# Minibinder variants against a bacterial L-PSP family protein

The target was a bacterial protein of the endoribonuclease L-PSP family, and the sequence used may represent one domain of it. The site comprised the edge of a β-strand and the face of a neighbouring helix.

Target sequence: MLEGTIEEQTHQVMKNLHRVLGKEGIEFKNVVKATIYLTDMSHYSTVSEIYGSYFQEPYPAREAVCVKELPLGARVEISLIASK

Starting minibinder, 69 residues: MIRVYFLAGLEYPSAAEARRVARRRAIQIVREANEALDLPPEVSEDQYEIRIIRLASGRYTYSVVLRIP

Here is the predicted structure of the unmutated complex.
Amino acid sequence: MLEGTIEEQTHQVMKNLHRVLGKEGIEFKNVVKATIYLTDMSHYSTVSEIYGSYFQEPYPAREAVCVKELPLGARVEISLIASK
Amino acid sequence: MIRVYFLAGLEYPSAAEARRVARRRAIQIVREANEALDLPPEVSEDQYEIRIIRLASGRYTYSVVLRIP
């Protein structure tokens, strides 16, 4: 659901990614690139810190971009490229 | 909202063969993701995208993009 604070929503996105990757036997260490989409740059530091807490060195390539809107009124979307 | 790109590890001699394998794989990936996230089990075409890639060798590979709102 798109409820909760930006912190809660970001954690939920990361947990969802972990579960989906887990079905394919892929761990966060297998991620080679991540793109963080935001609708409000004031959330950048918070989202970036939570995102980073799920990874360890070596970190994937990362970029962040602020967009006008995301589907369903989402405030954060995270896209991963993973290779097993 | 999440998006995941899954890269294939195998190569195929034709685009048609790569596409057939990619579609089967995409449907499986979507089903497993729906289960993992307690979403309805039905697969819709909005949940995935398939990309066929021609390699310098003339062989083919693919990637699957999963989308979950």

All structures and effects reported here were computed rather than measured, with designs ranked by their predicted interfaces.

In the starting design, which served as the first baseline, the binder's first strand formed backbone hydrogen bonds with target I78, L80 and A82. The binder's helix lay against target N16, R19, V20, K23 and E24. Mutated positions all refer to the binder.

## 1. Positions 5 and 29

Mutating Y to M at position 5 and I to Y at position 29 left predicted affinity about the same. On the strand, M5 kept the tyrosine's backbone hydrogen bonds to target L80 and A82 and its contact with I81, suggesting that the ring was dispensable. On the helix, Y29 rested against target E24, which isoleucine had only grazed. Neither mutation was retained.

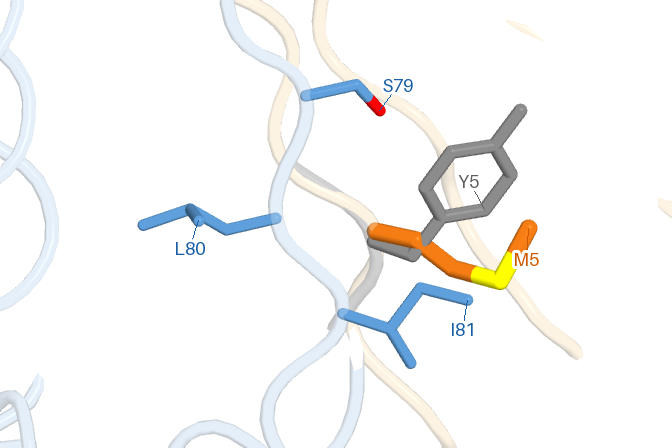
Y to M at position 5 beside target S79, L80 and I81, with the old side chain gray, the new one orange and the target residues blue. These views use one predicted model apiece and draw its polar contacts as dashes; only those that persist from model to model count as bonds in the text.

## 2. Positions 4 and 5

With V to I at position 4 and Y to E at position 5, the design ranked far higher and became the baseline. V4 had scarcely reached target L17, L21 and L80, whereas I4 sat against L17, V20 and L21. Its extra carbon plausibly filled this hydrophobic patch better, although the two mutations were not separated. E5 preserved the tyrosine's contacts. Nearby, binder R3 exchanged its salt bridge with target E77 for a hydrogen bond to S79, and binder I2 lost contact with target V20.

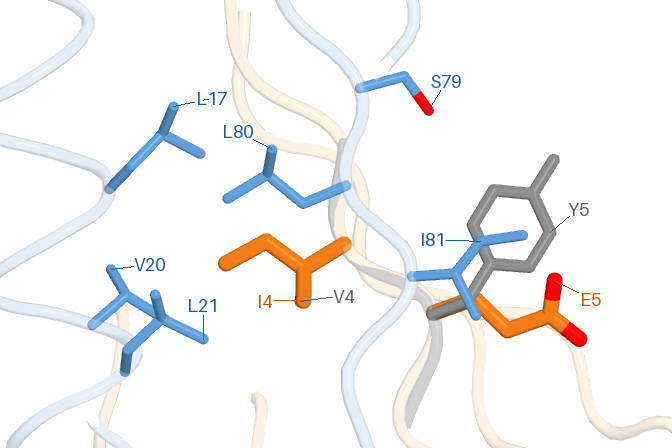
V to I at position 4 and Y to E at position 5, with target L17, V20, L21, L80 and I81.

## 3. Positions 4 and 35

The combination of I to L at position 4 and E to D at position 35 was a poorer predicted binder and was set aside. L4 still met target L17, V20 and L21 and added L80, while D35 on the helix kept the salt bridge to target K23. These contacts did not explain the decline.

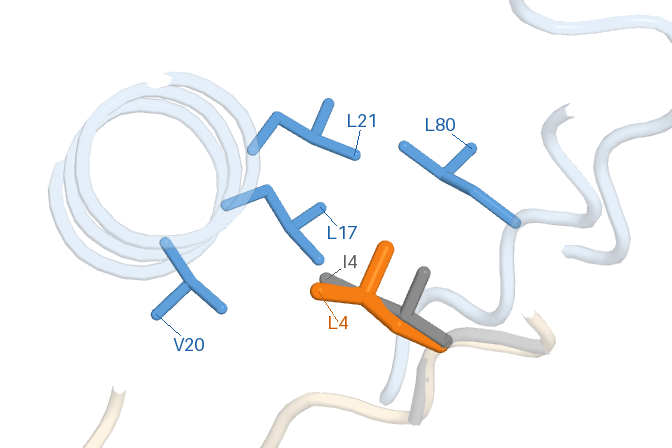
I to L at position 4 among target L17, V20, L21 and L80.

## 4. Positions 36 and 37

After mutation of A to Y at position 36 and L to E at position 37, predicted affinity was much lower. In the baseline, which was kept, A36 lay against target R19 and K23, and L37 against target N16, R19 and V20. The variant could not be placed reliably. A bulky ring may have crowded the two helices, or a carboxylate may have been unfavorable beside the nonpolar target V20.

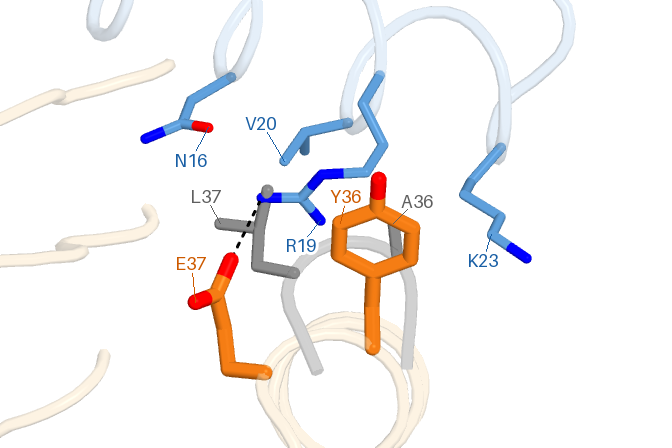
A to Y at position 36 and L to E at position 37, with target N16, R19, V20 and K23.

## 5. Positions 3 and 29

The design carrying R to L at position 3 and I to R at position 29 ranked far lower and was dropped. R3 had paired through its backbone with target I78 and L80 and hydrogen-bonded to S79, while I29 had only brushed target E24. No dependable binding geometry emerged, so the cause was uncertain. Leucine may have suited the polar surroundings of target S79 poorly, or arginine may have disturbed the seating of the binder's helix.

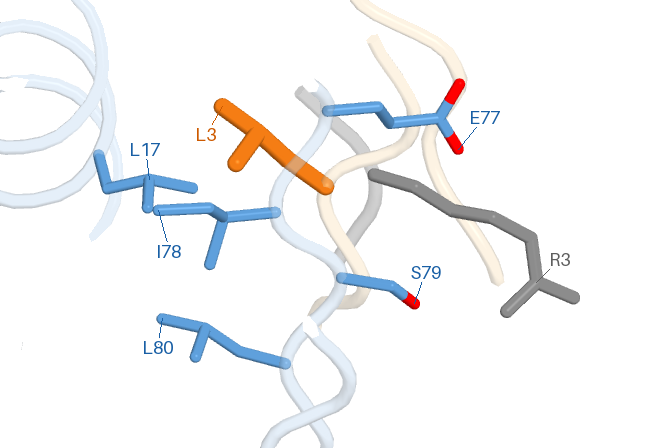
R to L at position 3, laid onto the earlier design's pose, near target E77, I78, S79 and L80.

## 6. Positions 7 and 32

Changing L to P at position 7 and E to D at position 32 made little difference to the ranking, and the baseline stood. L7 had contacted target I81 and S83 and formed a backbone hydrogen bond with A82. Proline, which has no amide hydrogen, made only faint contact with target A82 and K84, so this end of the strand appeared tolerant in this background. Like the glutamate before it, D32 touched target K23 and lay near the similarly charged E24.

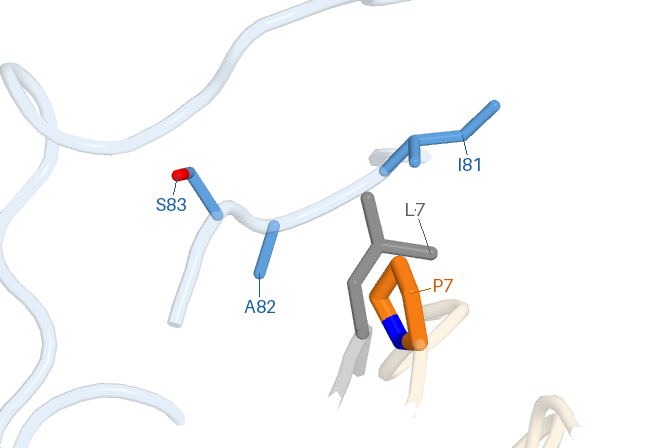
L to P at position 7 beside target I81, A82 and S83.

## 7. Positions 3 and 32

Mutation of R to E at position 3 together with E to D at position 32 gave a better predicted binder, and both were carried forward. E3 maintained the backbone pairing with target I78 and L80, but lost the hydrogen bond to S79 and brought a negative charge near E77. D32 stayed against target K23 and gained contact with E24, another like charge. The contacts offered no clear reason for the improvement.

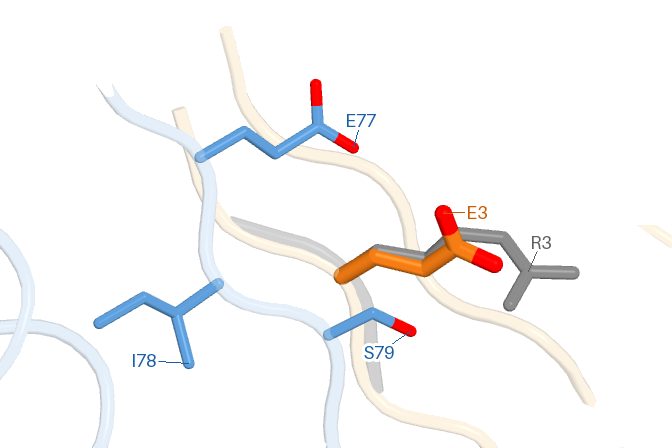
R to E at position 3 beside target E77, I78 and S79.

## 8. Positions 5 and 7

With E to S at position 5 and L to P at position 7, the design was expected to be a much weaker binder and was not kept. The backbone partners of position 5 moved from target L80 and A82 to A82 and K84, indicating a slip of two residues. P7 lost the leucine's contacts with target I81, A82 and S83 and just reached K84. Binder M1 also lost its hydrogen bond to target I78, and binder I2 left target V13. Proline had been tolerated in design 6, so serine or the altered combination may have unsettled the strand register.

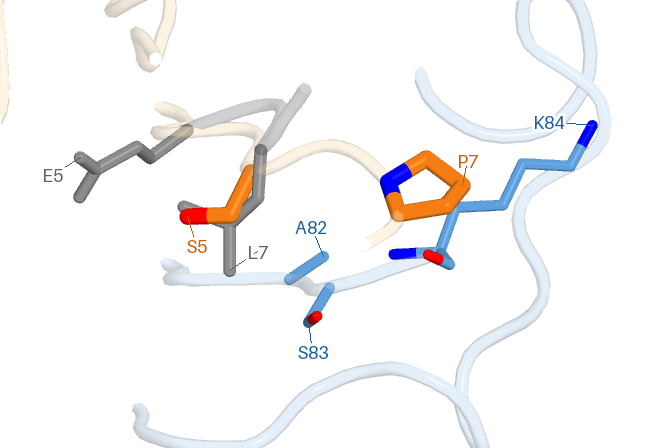
E to S at position 5 and L to P at position 7, with the old binder laid onto the new pose near target A82, S83 and K84.

## 9. Positions 5 and 37

Predicted affinity fell sharply with E to D at position 5 and L to A at position 37, leaving the baseline in place. D5 preserved the interactions with target L80, I81 and A82. A37 made no consistent contact where leucine had covered target N16, R19 and V20, although binder I29 now leaned on target E24. Lost hydrophobic packing at position 37 was the likelier cause, but aspartate's low preference for strands could also have contributed.

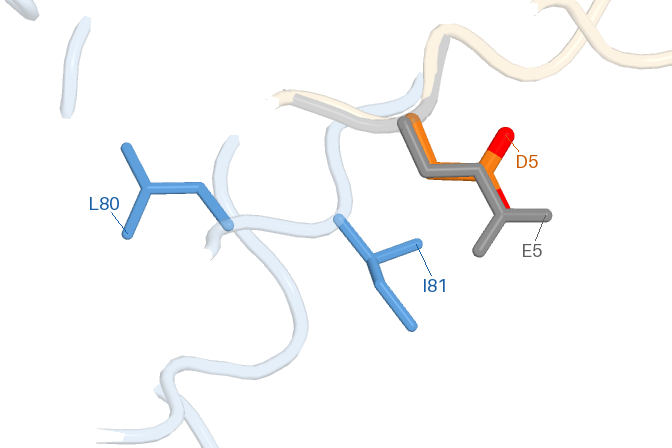
E to D at position 5 beside target L80 and I81.

## 10. Positions 25 and 37

The design with R to K at position 25 and L to I at position 37 ranked about level with the baseline and did not replace it. K25 conserved the helix's salt bridge to target E24. I37 reached target N16 but no longer R19 or V20, and binder D32 lost its packing against target E24. New contacts may have compensated: binder A36 met target V20, while binder Q28 and I29 engaged target E24.

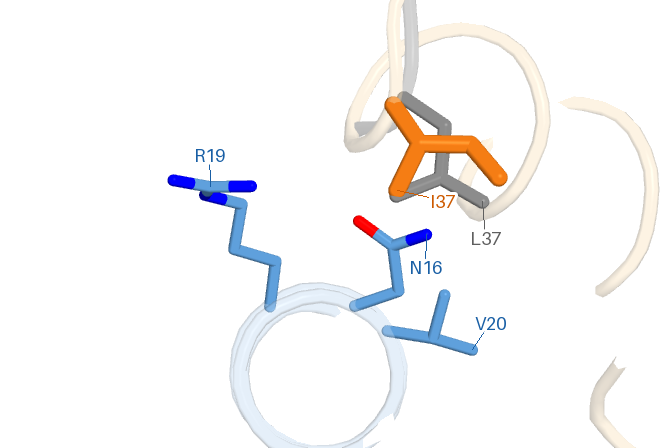
L to I at position 37 beside target N16, R19 and V20.

## 11. Positions 29 and 35

Introducing I to K at position 29 and E to P at position 35 produced a far poorer predicted binder, which was discarded. The binder sat differently, with position 29 moving from the edge of target E24 to marginal contact with target Y37 and I81. P35 had no persistent partner, so the salt bridge to target K23 was gone. Proline may have distorted the helix, though an effect of the lysine could not be excluded.

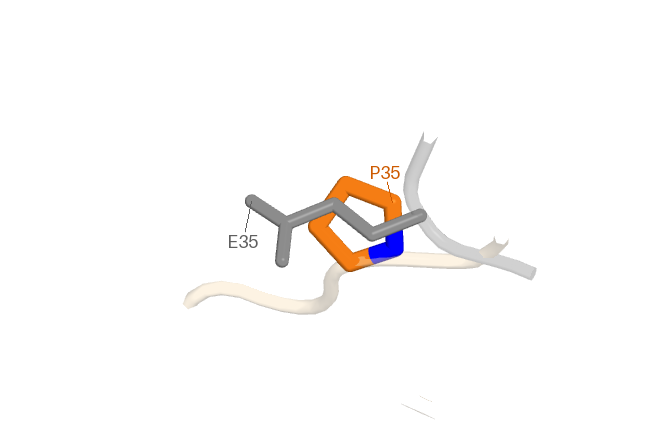
E to P at position 35, with the old binder laid onto the new pose and no target residue close enough to be drawn.

## 12. Positions 35 and 37

Pairing E to D at position 35 with L to Q at position 37 lowered predicted affinity greatly, and neither was retained. The binding geometry changed, and these two residues, previously against target N16, R19, V20 and K23, had no stable contacts. Because D35 had supported the salt bridge in design 3, the more probable cause was the polar amide replacing leucine beside target V20.

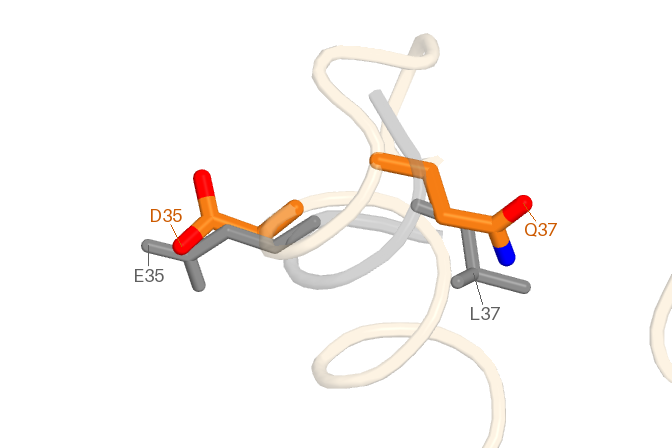
E to D at position 35 and L to Q at position 37, with the old binder laid onto the new pose and no target residue near enough to show.

## 13. Positions 3 and 5

The design bearing E to R at position 3 and E to K at position 5 ranked lower, so the baseline was unchanged. R3 replaced the like-charge approach to target E77 with a salt bridge, and K5 kept the interactions with target L80, I81 and A82. These contacts did not account for the loss, and an apparently favorable charge pair was not enough to improve the ranking.

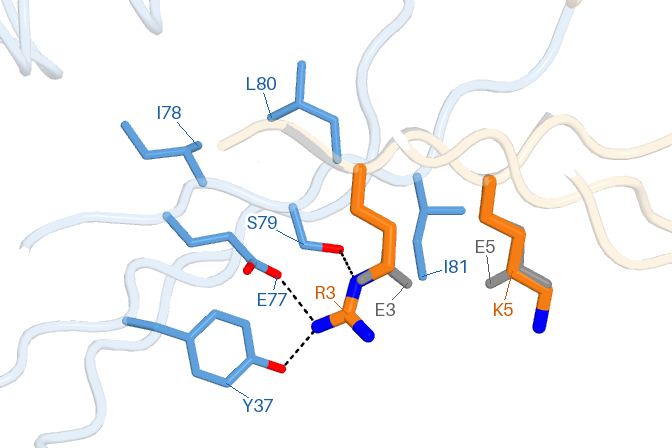
E to R at position 3 and E to K at position 5, with target Y37 and E77 through I81.

## 14. Positions 2 and 5

Mutating I to T at position 2 and E to K at position 5 gave a design expected to be a far weaker binder, and it was not adopted. I2 had nestled against target V13, N16 and L17, whereas the smaller T2 only skimmed target V13, L17, E77 and I78. Binder M1 lost its contacts with target P71 and E77 and its backbone bond to I78. The contacts at position 5 were unchanged, suggesting that a loosened strand end added to any cost of the lysine.

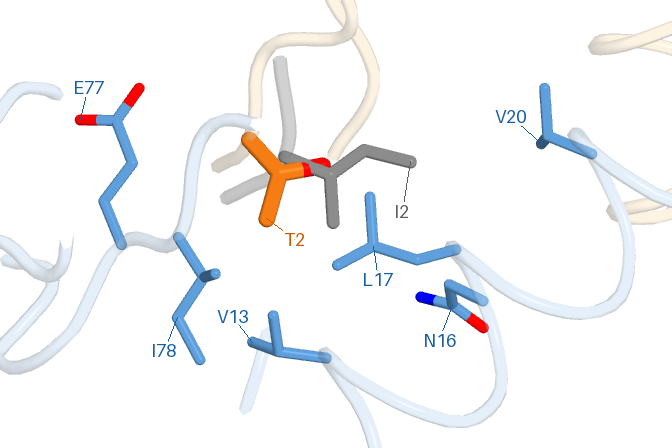
I to T at position 2 among target V13, N16, L17, V20, E77 and I78.

## 15. Positions 2 and 3

With I to N at position 2 and E to R at position 3, predicted affinity was higher, and this design became the baseline. N2 kept contact with target V13 and formed a hydrogen bond to the backbone of I78. It gave up target N16 and L17, which binder I68 on the third strand now covered. Binder M1 traded its earlier contacts for a hydrogen bond from its backbone to target E77. R3 maintained the strand pairing and removed the like charge near target E77 without forming a salt bridge. The gain may have reflected this rearrangement as a whole, since neither mutation was isolated.

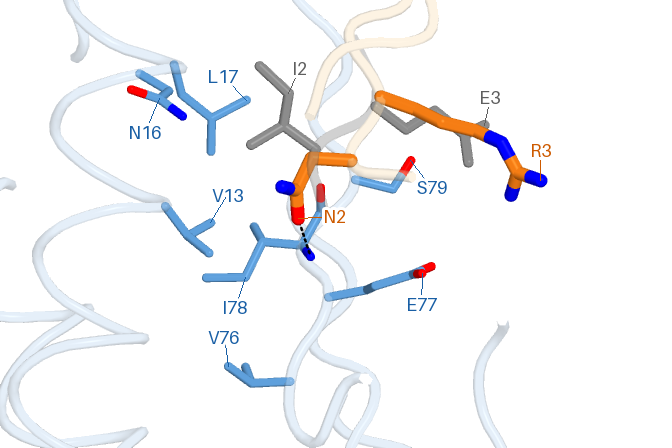
I to N at position 2 and E to R at position 3, with target V13, N16, L17 and V76 through S79.

## 16. Positions 3 and 6

Changing R to T at position 3 and F to V at position 6 yielded a poorer predicted binder, which was not kept. T3 retained the backbone pairing and hydrogen-bonded to target S79. F6 had spanned target E24 and I26, but V6 reached only I26. Binder I29 gained contact with target E24, while binder I68 lost target N16. Reduced coverage at position 6 was a plausible cause, though threonine may have shared in it.

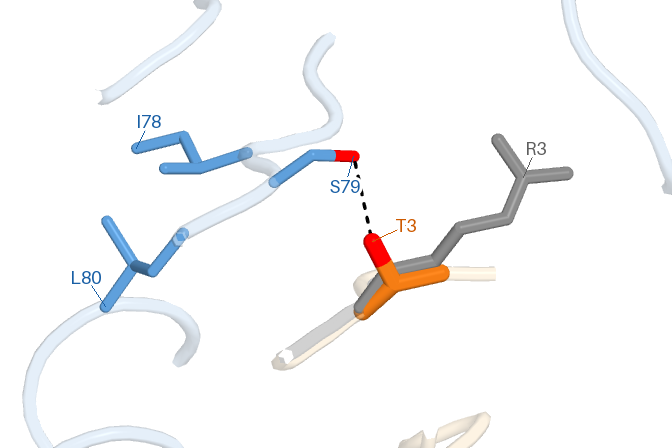
R to T at position 3 beside target I78, S79 and L80.

## 17. Positions 2 and 37

The design with N to K at position 2 and L to M at position 37 ranked far below the baseline and was rejected. Its placement was too uncertain to assign contacts. A long, charged lysine may not have fitted where asparagine met target V13 and I78, and flexible methionine may have covered target N16, R19 and V20 less well than leucine.

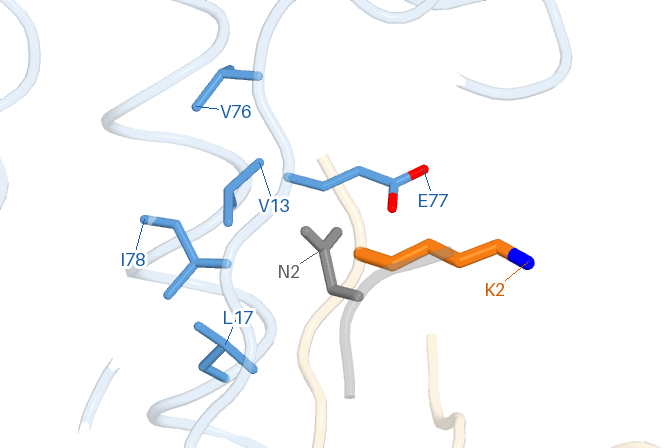
N to K at position 2, laid onto the earlier design's pose, near target V13, L17, V76, E77 and I78.

## 18. Positions 3 and 4

Mutation of R to F at position 3 and I to F at position 4 left predicted affinity much lower, and the baseline was retained. No reliable complex was obtained. R3 had lain against target S79 and I4 against target L17, V20 and L21. A phenyl ring may have been too large for that hydrophobic patch, although either mutation could have been responsible.

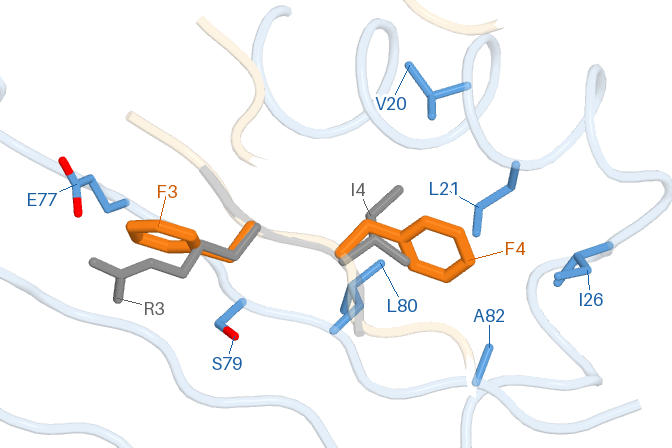
R to F at position 3 and I to F at position 4, with target V20, L21, I26, E77, S79, L80 and A82.

## Final design and interface preferences

Design 15 was the best overall, ranking far higher than the start with a confidently predicted interface. It differed from the start by I to N at position 2, V to I at position 4, Y to E at position 5 and E to D at position 32.

Final sequence: MNRIEFLAGLEYPSAAEARRVARRRAIQIVRDANEALDLPPEVSEDQYEIRIIRLASGRYTYSVVLRIP

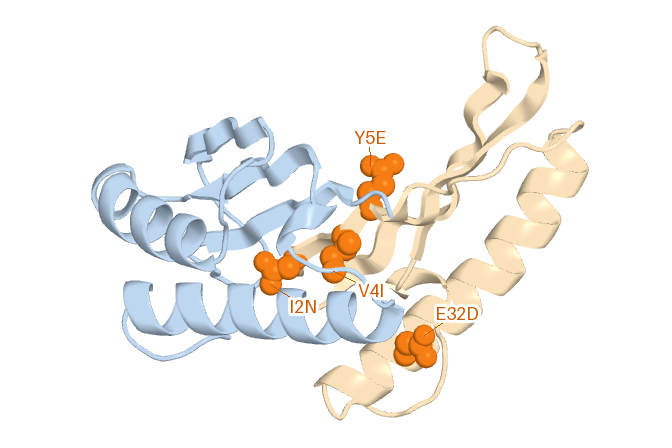
The whole final complex, with the target pale blue, the binder pale orange and the side chains that differ from the start as orange spheres.

Because mutations were made in pairs, preferences at single positions remained inferences. The predictions favored a binder strand held in register along target I78, L80 and A82 by the backbone of positions 3, 5 and 7. Position 3 accepted arginine or glutamate, and the leading designs had glutamate at position 5. Toward the target helix and adjoining loop, they favored isoleucine at position 4, phenylalanine at position 6 and, at position 2, either isoleucine or a hydrogen-bonding asparagine with binder I68 covering the vacated surface.

On the binder's helix, the predictions favored leucine or isoleucine at position 37, a small residue at position 36, an acidic residue at position 35 facing target K23 and a basic one at position 25 facing target E24. They disfavored designs with alanine, methionine or polar residues at position 37, threonine or lysine at position 2, serine, aspartate or lysine at position 5, large hydrophobic residues at position 3, aromatic rings at position 4 or 36, positive charge at position 29, or proline within the helix.